Editing an antibody Fv against a Hanseniaspora protein

The target is late endosomal/lysosomal adaptor and MAPK and MTOR activator 5, from Hanseniaspora.

Target sequence: MSVDLQQIDLTKLIPHAIGHIAFDENKKIVNCSGIGIERSKNLEEIDQLNDIEVEDNFALIEQGPVKIYIYRNEGQTVAVYSYTGN

Starting Fv, with heavy (HC) and light (LC) chains each numbered sequentially: VH: EVQLVESGGGLIQPGGSLRLSCAASGLTLSSYATSWVRQAPGKGLEWVSVLYTDGDTYYAGSVKGRFTISRDNSKNTLYLQMNSLRAEDTAVYYCARHDSDTLKMVWGQGTTVTVSS VL: DIQMTQSPSSLSASVGDRVTITCRASQSIGILLNWYQQKPGKAPKLLIYAASSLESGVPSRFSGSGSGTDFTLTISSLQPEDFATYYCQQHYGSPPLTFGPGTKVDIK

Backbone model:
């Protein structure tokens, strides 16, 4: 089973989503939204997201009040940014 | 402590040029998107330009073609080169740092540009 | 481009009054909205970020609410030092920043 990044809106499945970045195995941006527009322009961010190892296709990264939900399948990565407040 | 300090403002005649500087301390400017925002006397805040961490730049339509945003990483300083200045460019110019980790903005104290005959 | 409006453009209120200022975005910006206070001759001061999160050192009488296109700043009990102009600002990314036109609050 493969996931088509253009057909799945993971931002609707993640509570309090404020943006996303989707990129392929070559780190080429497929699409982005919200704060992902700015964060996709940080080359270090894309490298770091790509280097995160997933377990069962998922990982969670916490950066203060912002959480990053990472889904990776068949070389394609979606990072969804979620604001939890503090 | 993060600080942004603008300088380079002054009185200039229409058609003239000025370069504004924004010196940063407590942060590395190249790690953040940074903007210029201006405020004409008695008016609201107007975004002018942004420089993203990958070097991409964008400009408000009112300044496109006349203003250039840039950064010198060795000096940790953001610049705004303003050419072909007009009376409507008269404003306090603020440097602002974007922070998409916290969703906040950090502002400088501003530098005043007056374009007058 | 995302355009921001504010209402009212100005208001006068007495000390102790509850003051409500609204901000509307031309398209959904989620919670990517900040509120600033600006006093004459000073840089804008952040009050609220992420629509409802209170900045450190800001009095608890300030609160923010809303998501999507409609947002509200509330001052629960107006104080003399709250004389200022208040701006909302989107941080959604197109253009990267857009400000509302401001709401001037006079105390009397």
């Amino acid at each position: 089973m493969s996931v088509d990044l253009q057909q799945i809106d993971l931002t609707k499945l993640i509570p309090h989503a404020i943006g996303h970045i989707a990129f392929d195995e070559n780190k080429k941006i497929v699409n982005c939204s919200g704060i992902g527009i700015e964060r996709s322009k940080n080359l270090e961010e894309i490298d770091q997201l790509n280097d995160i190892e997933v377990e069962d296709n998922f990982a969670l990264i916490e950066q203060g009040p912002v959480k990053i939900y990472i889904y990776r399948n068949e070389g394609q990565t979606v990072a969804v940014y979620s604001y939890t407040g503090n | 402590e993060v600080q942004l300090v603008e300088s380079g403002g002054g009185l200039i005649q229409p058609g003239g040029s000025l370069r504004l500087s924004c010196a940063a301390s407590g942060l590395t400017l190249s790690s953040y998107a940074t903007s210029w925002v201006r405020q004409a006397p008695g008016k609201g805040l107007e975004w002018v330009s942004v420089l993203y961490t990958d070097g991409d730049t964008y400009y408000a339509g009112s300044v496109k073609g006349r203003f250039t945003i840039s950064r010198d990483n060795s000096k940790n300083t953001l610049y705004l080169q303003m050419n072909s200045l007009r009376a409507e460019d008269t404003a306090v110019y603020y440097c602002a740092r974007h922070d998409s980790d916290t969703l906040k903005m950090v502002w400088g104290q501003g530098t005043t540009v007056t374009v007058s005959s | 481009d995302i355009q921001m409006t504010q209402s009212p453009s100005s208001l006068s209120a007495s000390v102790g009054d509850r003051v409500t200022i609204t901000c509307r975005a031309s398209q959904s910006i989620g919670i990517l909205l900040n509120w600033y206070q600006q006093k004459p001759g000073k840089a804008p001061k952040l009050l609220i970020y992420a629509a409802s999160s209170l900045e450190s050192g800001v009095p608890s009488r300030f609160s923010g609410s809303g998501s999507g296109t409609d947002f509200t700043l509330t001052i629960s009990s107006l104080q003399p030092e709250d004389f200022a102009t208040y701006y909302c600002q989107q941080h959604y990314g197109s253009p990267p920043l857009t400000f509302g036109p401001g709401t001037k609050v006079d105390i009397k």

All structures here are computed models, and the binding outcomes are predictions drawn from them rather than measurements.

Trial 1 changes Y to F at HC position 58 and I to V at LC position 31. HC Y58 grazes target K41, while LC I31 rests against target I18 and Y83. The variant ranks about level, so the starting Fv remains the working design. HC F58 has no stable partner, and the shorter valine keeps only target Y83, suggesting that the lost contacts contribute little.

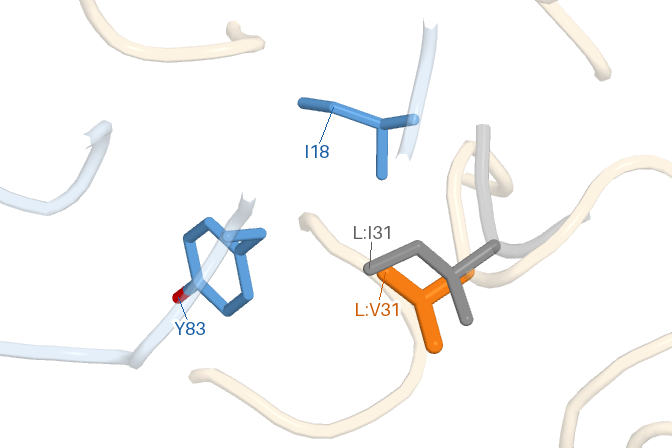
I to V at LC position 31, with the old side chain gray, the new one orange, and target I18 and Y83 blue. The close-ups each come from a single predicted structure, whose polar contacts are dashed; the text follows the consensus of the predictions, so the two can differ.

Trial 2 changes T to Y at HC position 102 and L to F at LC position 32. The threonine brushes target P65; the leucine sits against target I18, G34 and I35. This pair is computed to be strongly unfavorable. No reliable binding geometry emerges, perhaps because one or both rings need more room than is available.

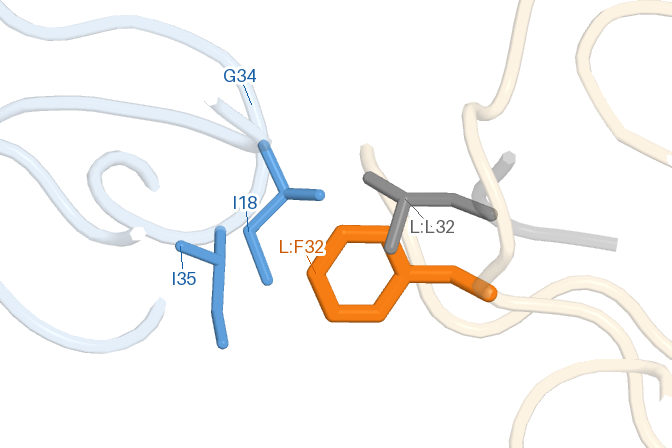
L to F at LC position 32, beside target I18, G34 and I35.

Trial 3 pairs L to Y at HC position 103 with A to P at LC position 50. Both original residues contact target Y83, and the leucine also meets target I18. The variant ranks far lower and cannot be placed with confidence. Tyrosine may crowd this hydrophobic patch, or proline may distort CDR-L2.

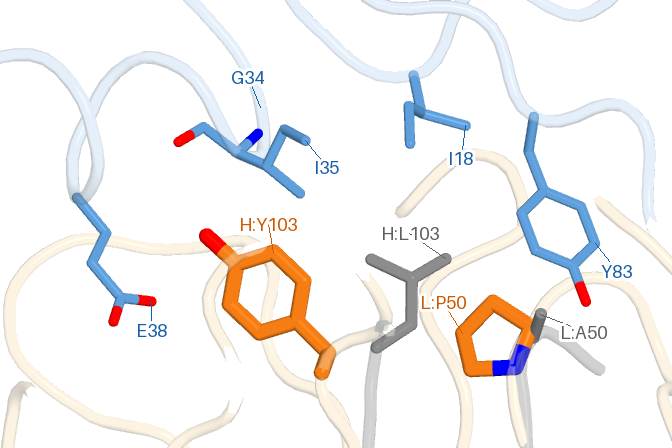
L to Y at HC position 103 and A to P at LC position 50, overlaid on the earlier pose near target I18, I35 and Y83.

In trial 4, the edits are Y to W at HC position 52 and T to E at HC position 102. The tyrosine lies against target E38 and K41, and the threonine skims target P65. Together they are computed to be very unfavorable. The modeled complex is too uncertain for contacts to explain why.

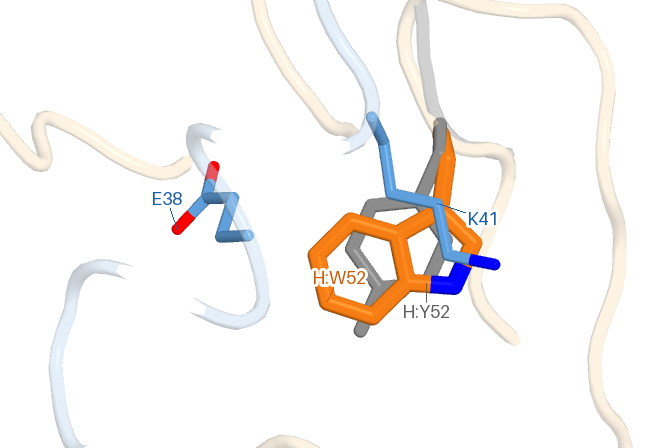
Y to W at HC position 52, with target E38 and K41.

Trial 5 changes L to F at HC position 103, which touches target I18 and Y83, and Y to I at LC position 92, which touches target G34. The result ranks much lower, with no dependable pose. Both aromatic replacements of HC L103 have accompanied large setbacks, hinting at limited space, although neither was tested alone.

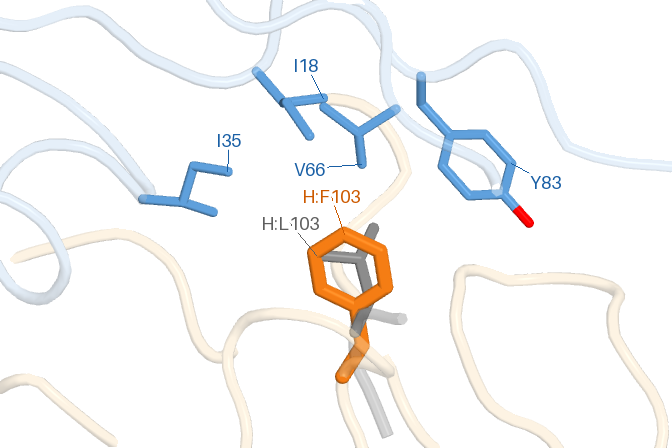
L to F at HC position 103, among target I18, I35, V66 and Y83.

Trial 6 makes I to W at LC position 31 and A to M at LC position 50. The old side chains share target Y83, with isoleucine also reaching target I18. The combination is computed to be highly unfavorable, and its placement is unresolved. Enlarging both neighbors of the same target ring plausibly overfills the space.

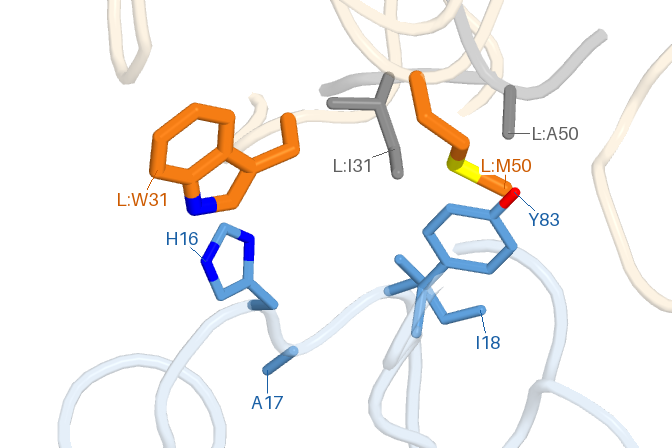
I to W at LC position 31 and A to M at LC position 50, near target I18 and Y83.

Trial 7 changes D to Q at HC position 54 and Y to R at HC position 58. The aspartate nestles against target K41, their backbones hydrogen-bonded, while the tyrosine just reaches that lysine. The variant ranks far lower and yields no trustworthy pose. Removing a negative charge and adding a positive one near lysine may be the cause.

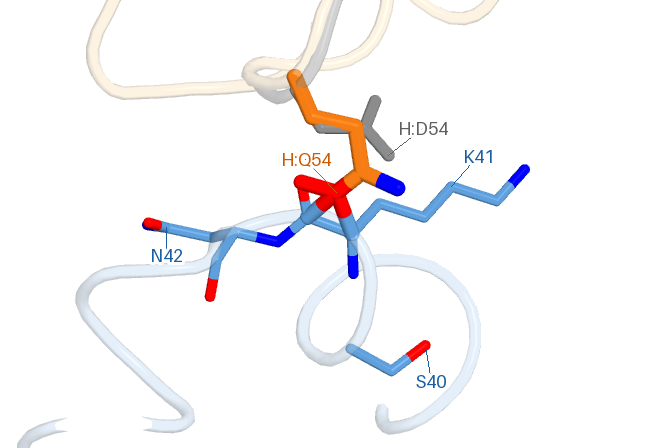
D to Q at HC position 54, beside target S40, K41 and N42.

Trial 8 combines I to L at LC position 31 with S to A at LC position 53. The isoleucine contacts target I18 and Y83, and the serine hydrogen-bonds to that same tyrosine. The ranking is essentially unchanged, and neither edit is kept. LC L31 meets target H16 instead, LC A53 loses the hydrogen bond, and LC L32 leaves target G34. This region seems to tolerate modest rearrangement.

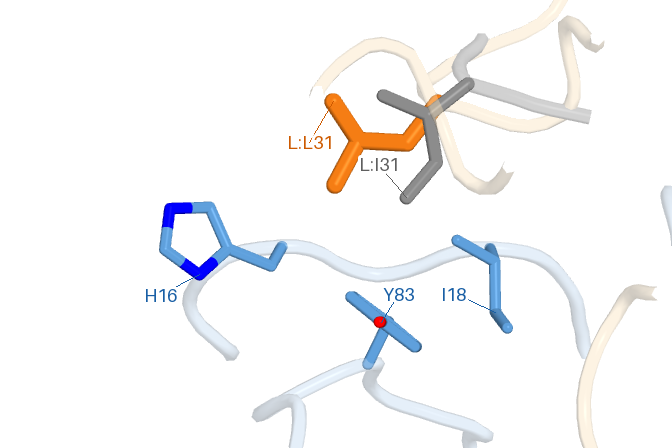
I to L at LC position 31, with target H16, I18 and Y83.

Trial 9 changes S to Y at HC position 31, which grazes target N42, and Y to W at HC position 52, which lies against target E38 and K41. The variant ranks lower. HC Y31 only brushes target E38, while HC W52 contacts target I37 and K41. Despite gains, including a salt bridge from HC D54 to target K41, HC T53 and D54 lose their hydrogen bonds to that lysine's backbone, and HC A33 loses target E38. The larger rings may shift the HC loops.

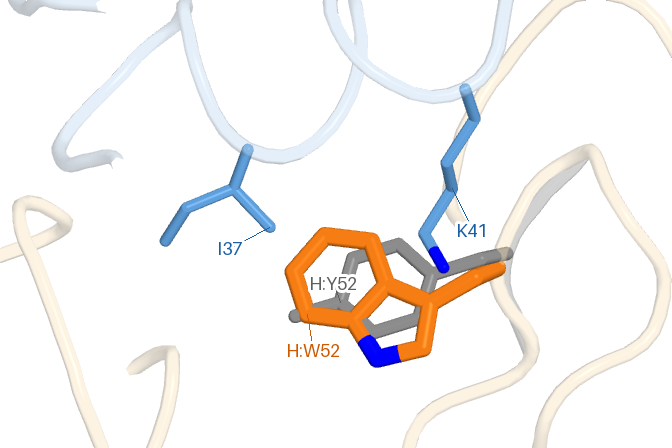
Y to W at HC position 52, near target I37 and K41, with the old binder overlaid on the new pose.

Trial 10 makes T to D at HC position 102 and S to D at LC position 53. The threonine skims target P65; the serine hydrogen-bonds to target Y83. The pair is computed to be favorable and enters the working design. LC D53 keeps the hydrogen bond and adds packing against target Y83. HC D102 has no persistent contact, but HC H98 gains a hydrogen bond to target E38. These additions may explain the gain, though neither edit can be credited alone.

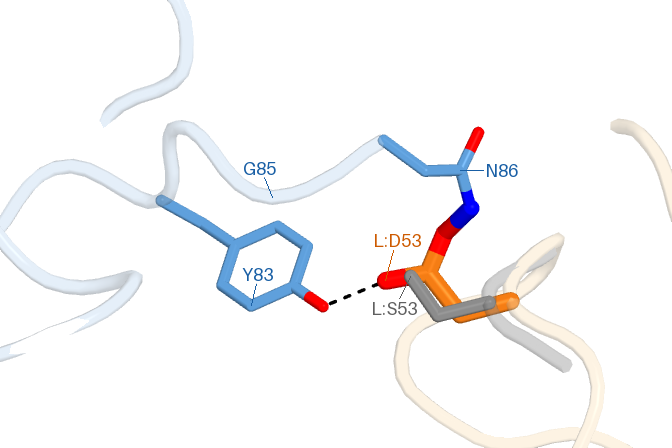
S to D at LC position 53, beside target Y83, G85 and N86.

Trial 11 changes A to N at HC position 33 and Y to D at HC position 52. Both old residues contact target E38, and the tyrosine also meets target K41. The variant ranks far lower than the working design, with no reliable pose. Aspartate could repel the target glutamate while giving up ring packing, and asparagine could crowd it.

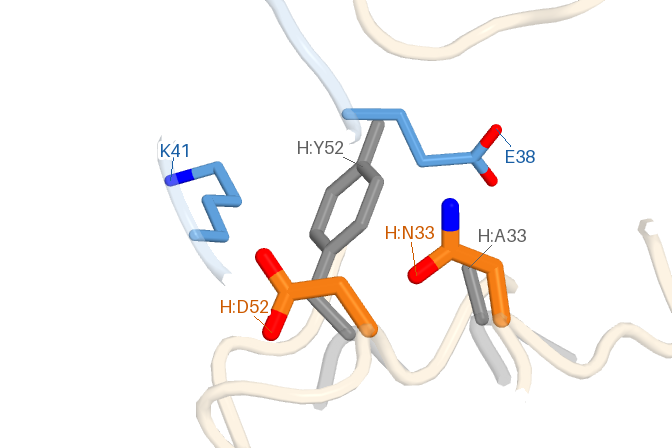
Y to D at HC position 52 and A to N at HC position 33, overlaid on the earlier pose with target E38 and K41.

Trial 12 pairs D to E at HC position 56, salt-bridged to target K41, with G to Y at LC position 30, which has no regular target partner. The variant ranks higher, and both edits carry forward. HC E56 preserves the bridge. LC Y30 lies against target A17, I18 and G34 and hydrogen-bonds to target S33, while LC Y92 gains target S33 and I37. Covering unused surface with a ring and hydroxyl likely helps, though the glutamate may contribute too.

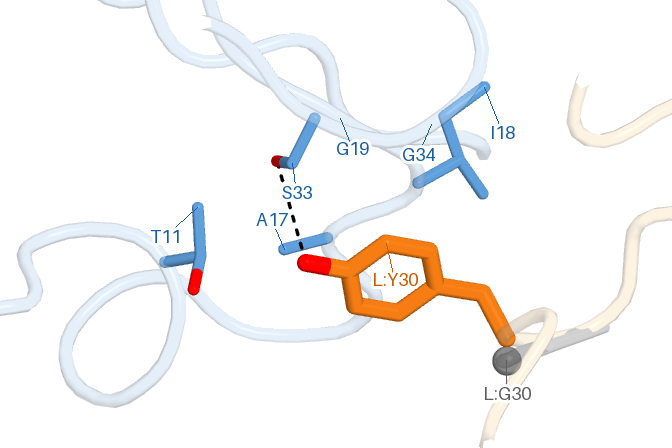
G to Y at LC position 30, among target A17, I18, S33 and G34.

Trial 13 changes S to T at HC position 31 and T to P at HC position 53. HC S31 grazes target N42, and HC T53 hydrogen-bonds to the backbone of target K41. Computed to be favorable, both edits join the working design. HC T31 still grazes target N42, while proline gives up the hydrogen bond and only brushes target K41 and N42. Elsewhere, target I35 gains packing from HC L103 and a backbone hydrogen bond with LC Y92, which leaves target S33. The local contacts do not explain the gain; proline may steady CDR-H2.

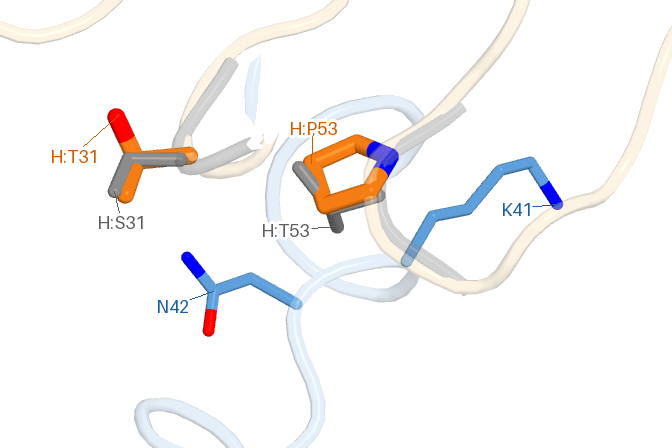
T to P at HC position 53 and S to T at HC position 31, near target K41 and N42.

Trial 14 makes D to Y at HC position 101 and Y to P at LC position 92. The aspartate forms a salt bridge with target R39. LC Y92 contacts target G34 and I37 and hydrogen-bonds to the target backbone at G34 and I35. This variant ranks lower. HC Y101 leans on target R39 and hydrogen-bonds to target E45, LC P92 meets target I35 and E38, and HC L103 loses target I18 and I35. The new contacts apparently do not repay the lost charge pairing and packing.

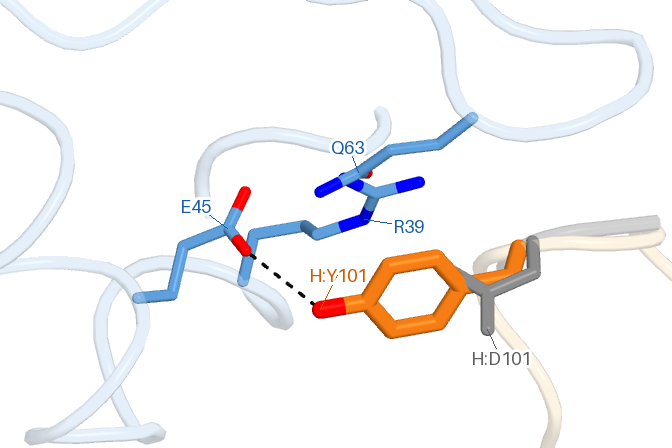
D to Y at HC position 101, with target R39, E45 and Q63.

Trial 15 repeats Y to P at LC position 92, removing the same tyrosine contacts, alongside L to I at LC position 97, which has no lasting target contact. The variant ranks about the same, so the working design stands. Proline again meets target I35 and E38, LC I97 stays unengaged, HC A33 loses target E38, and HC L103 loses target I35. Proline's apparent tolerance here points to the HC 101 edit as the likelier liability in trial 14.

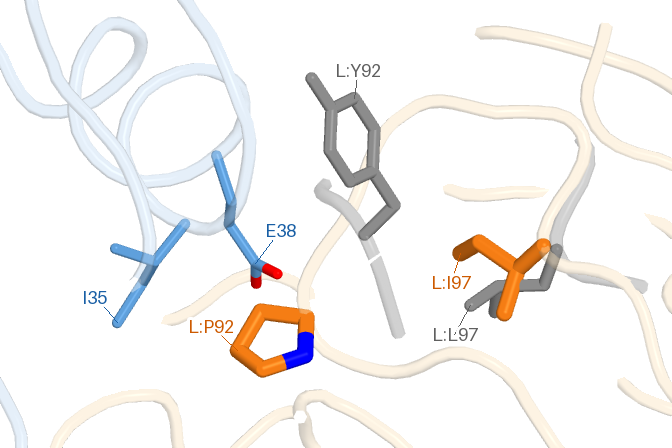
Y to P at LC position 92 and L to I at LC position 97, with target I35 and E38 and the old binder overlaid on the new pose.

The best design comes from trial 13 and ranks far higher than the start, with a confidently predicted interface. It carries HC T31, P53, E56 and D102, plus LC Y30 and D53.

Final sequence: VH: EVQLVESGGGLIQPGGSLRLSCAASGLTLSTYATSWVRQAPGKGLEWVSVLYPDGETYYAGSVKGRFTISRDNSKNTLYLQMNSLRAEDTAVYYCARHDSDDLKMVWGQGTTVTVSS VL: DIQMTQSPSSLSASVGDRVTITCRASQSIYILLNWYQQKPGKAPKLLIYAASDLESGVPSRFSGSGSGTDFTLTISSLQPEDFATYYCQQHYGSPPLTFGPGTKVDIK

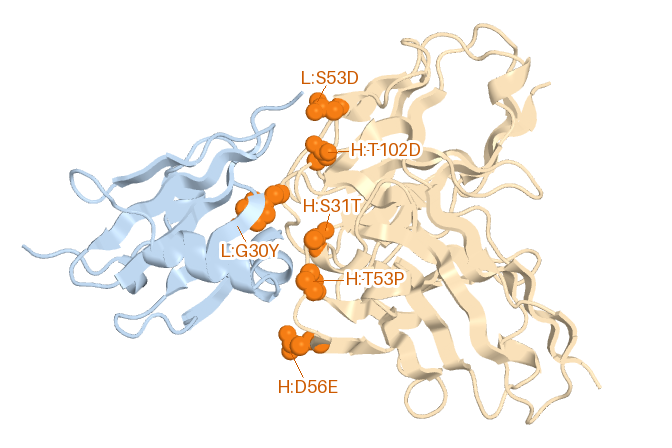
The final complex, with the target pale blue, the binder pale orange, and side chains that differ from the start as orange spheres.

Along the target's charged helical stretch, the predictions favor acidic partners: HC D101 for target R39, and HC D54 and E56 around target K41. Target E38 is accommodated by small HC A33, aromatic HC Y52 and hydrogen-bonding HC H98. Over target I18, I35 and Y83, they favor aliphatic side chains at HC 103 and LC 31 and 32, a small residue at LC 50, and aspartate at LC 53. Near target S33 and G34 there is room for tyrosine at LC 30, alongside LC Y92.

As far as paired edits can show, the predictions argue against bulkier residues around target I18 and Y83 at positions already in contact, tryptophan or aspartate at HC 52, added positive charge near target K41, and giving up the salt bridge to target R39.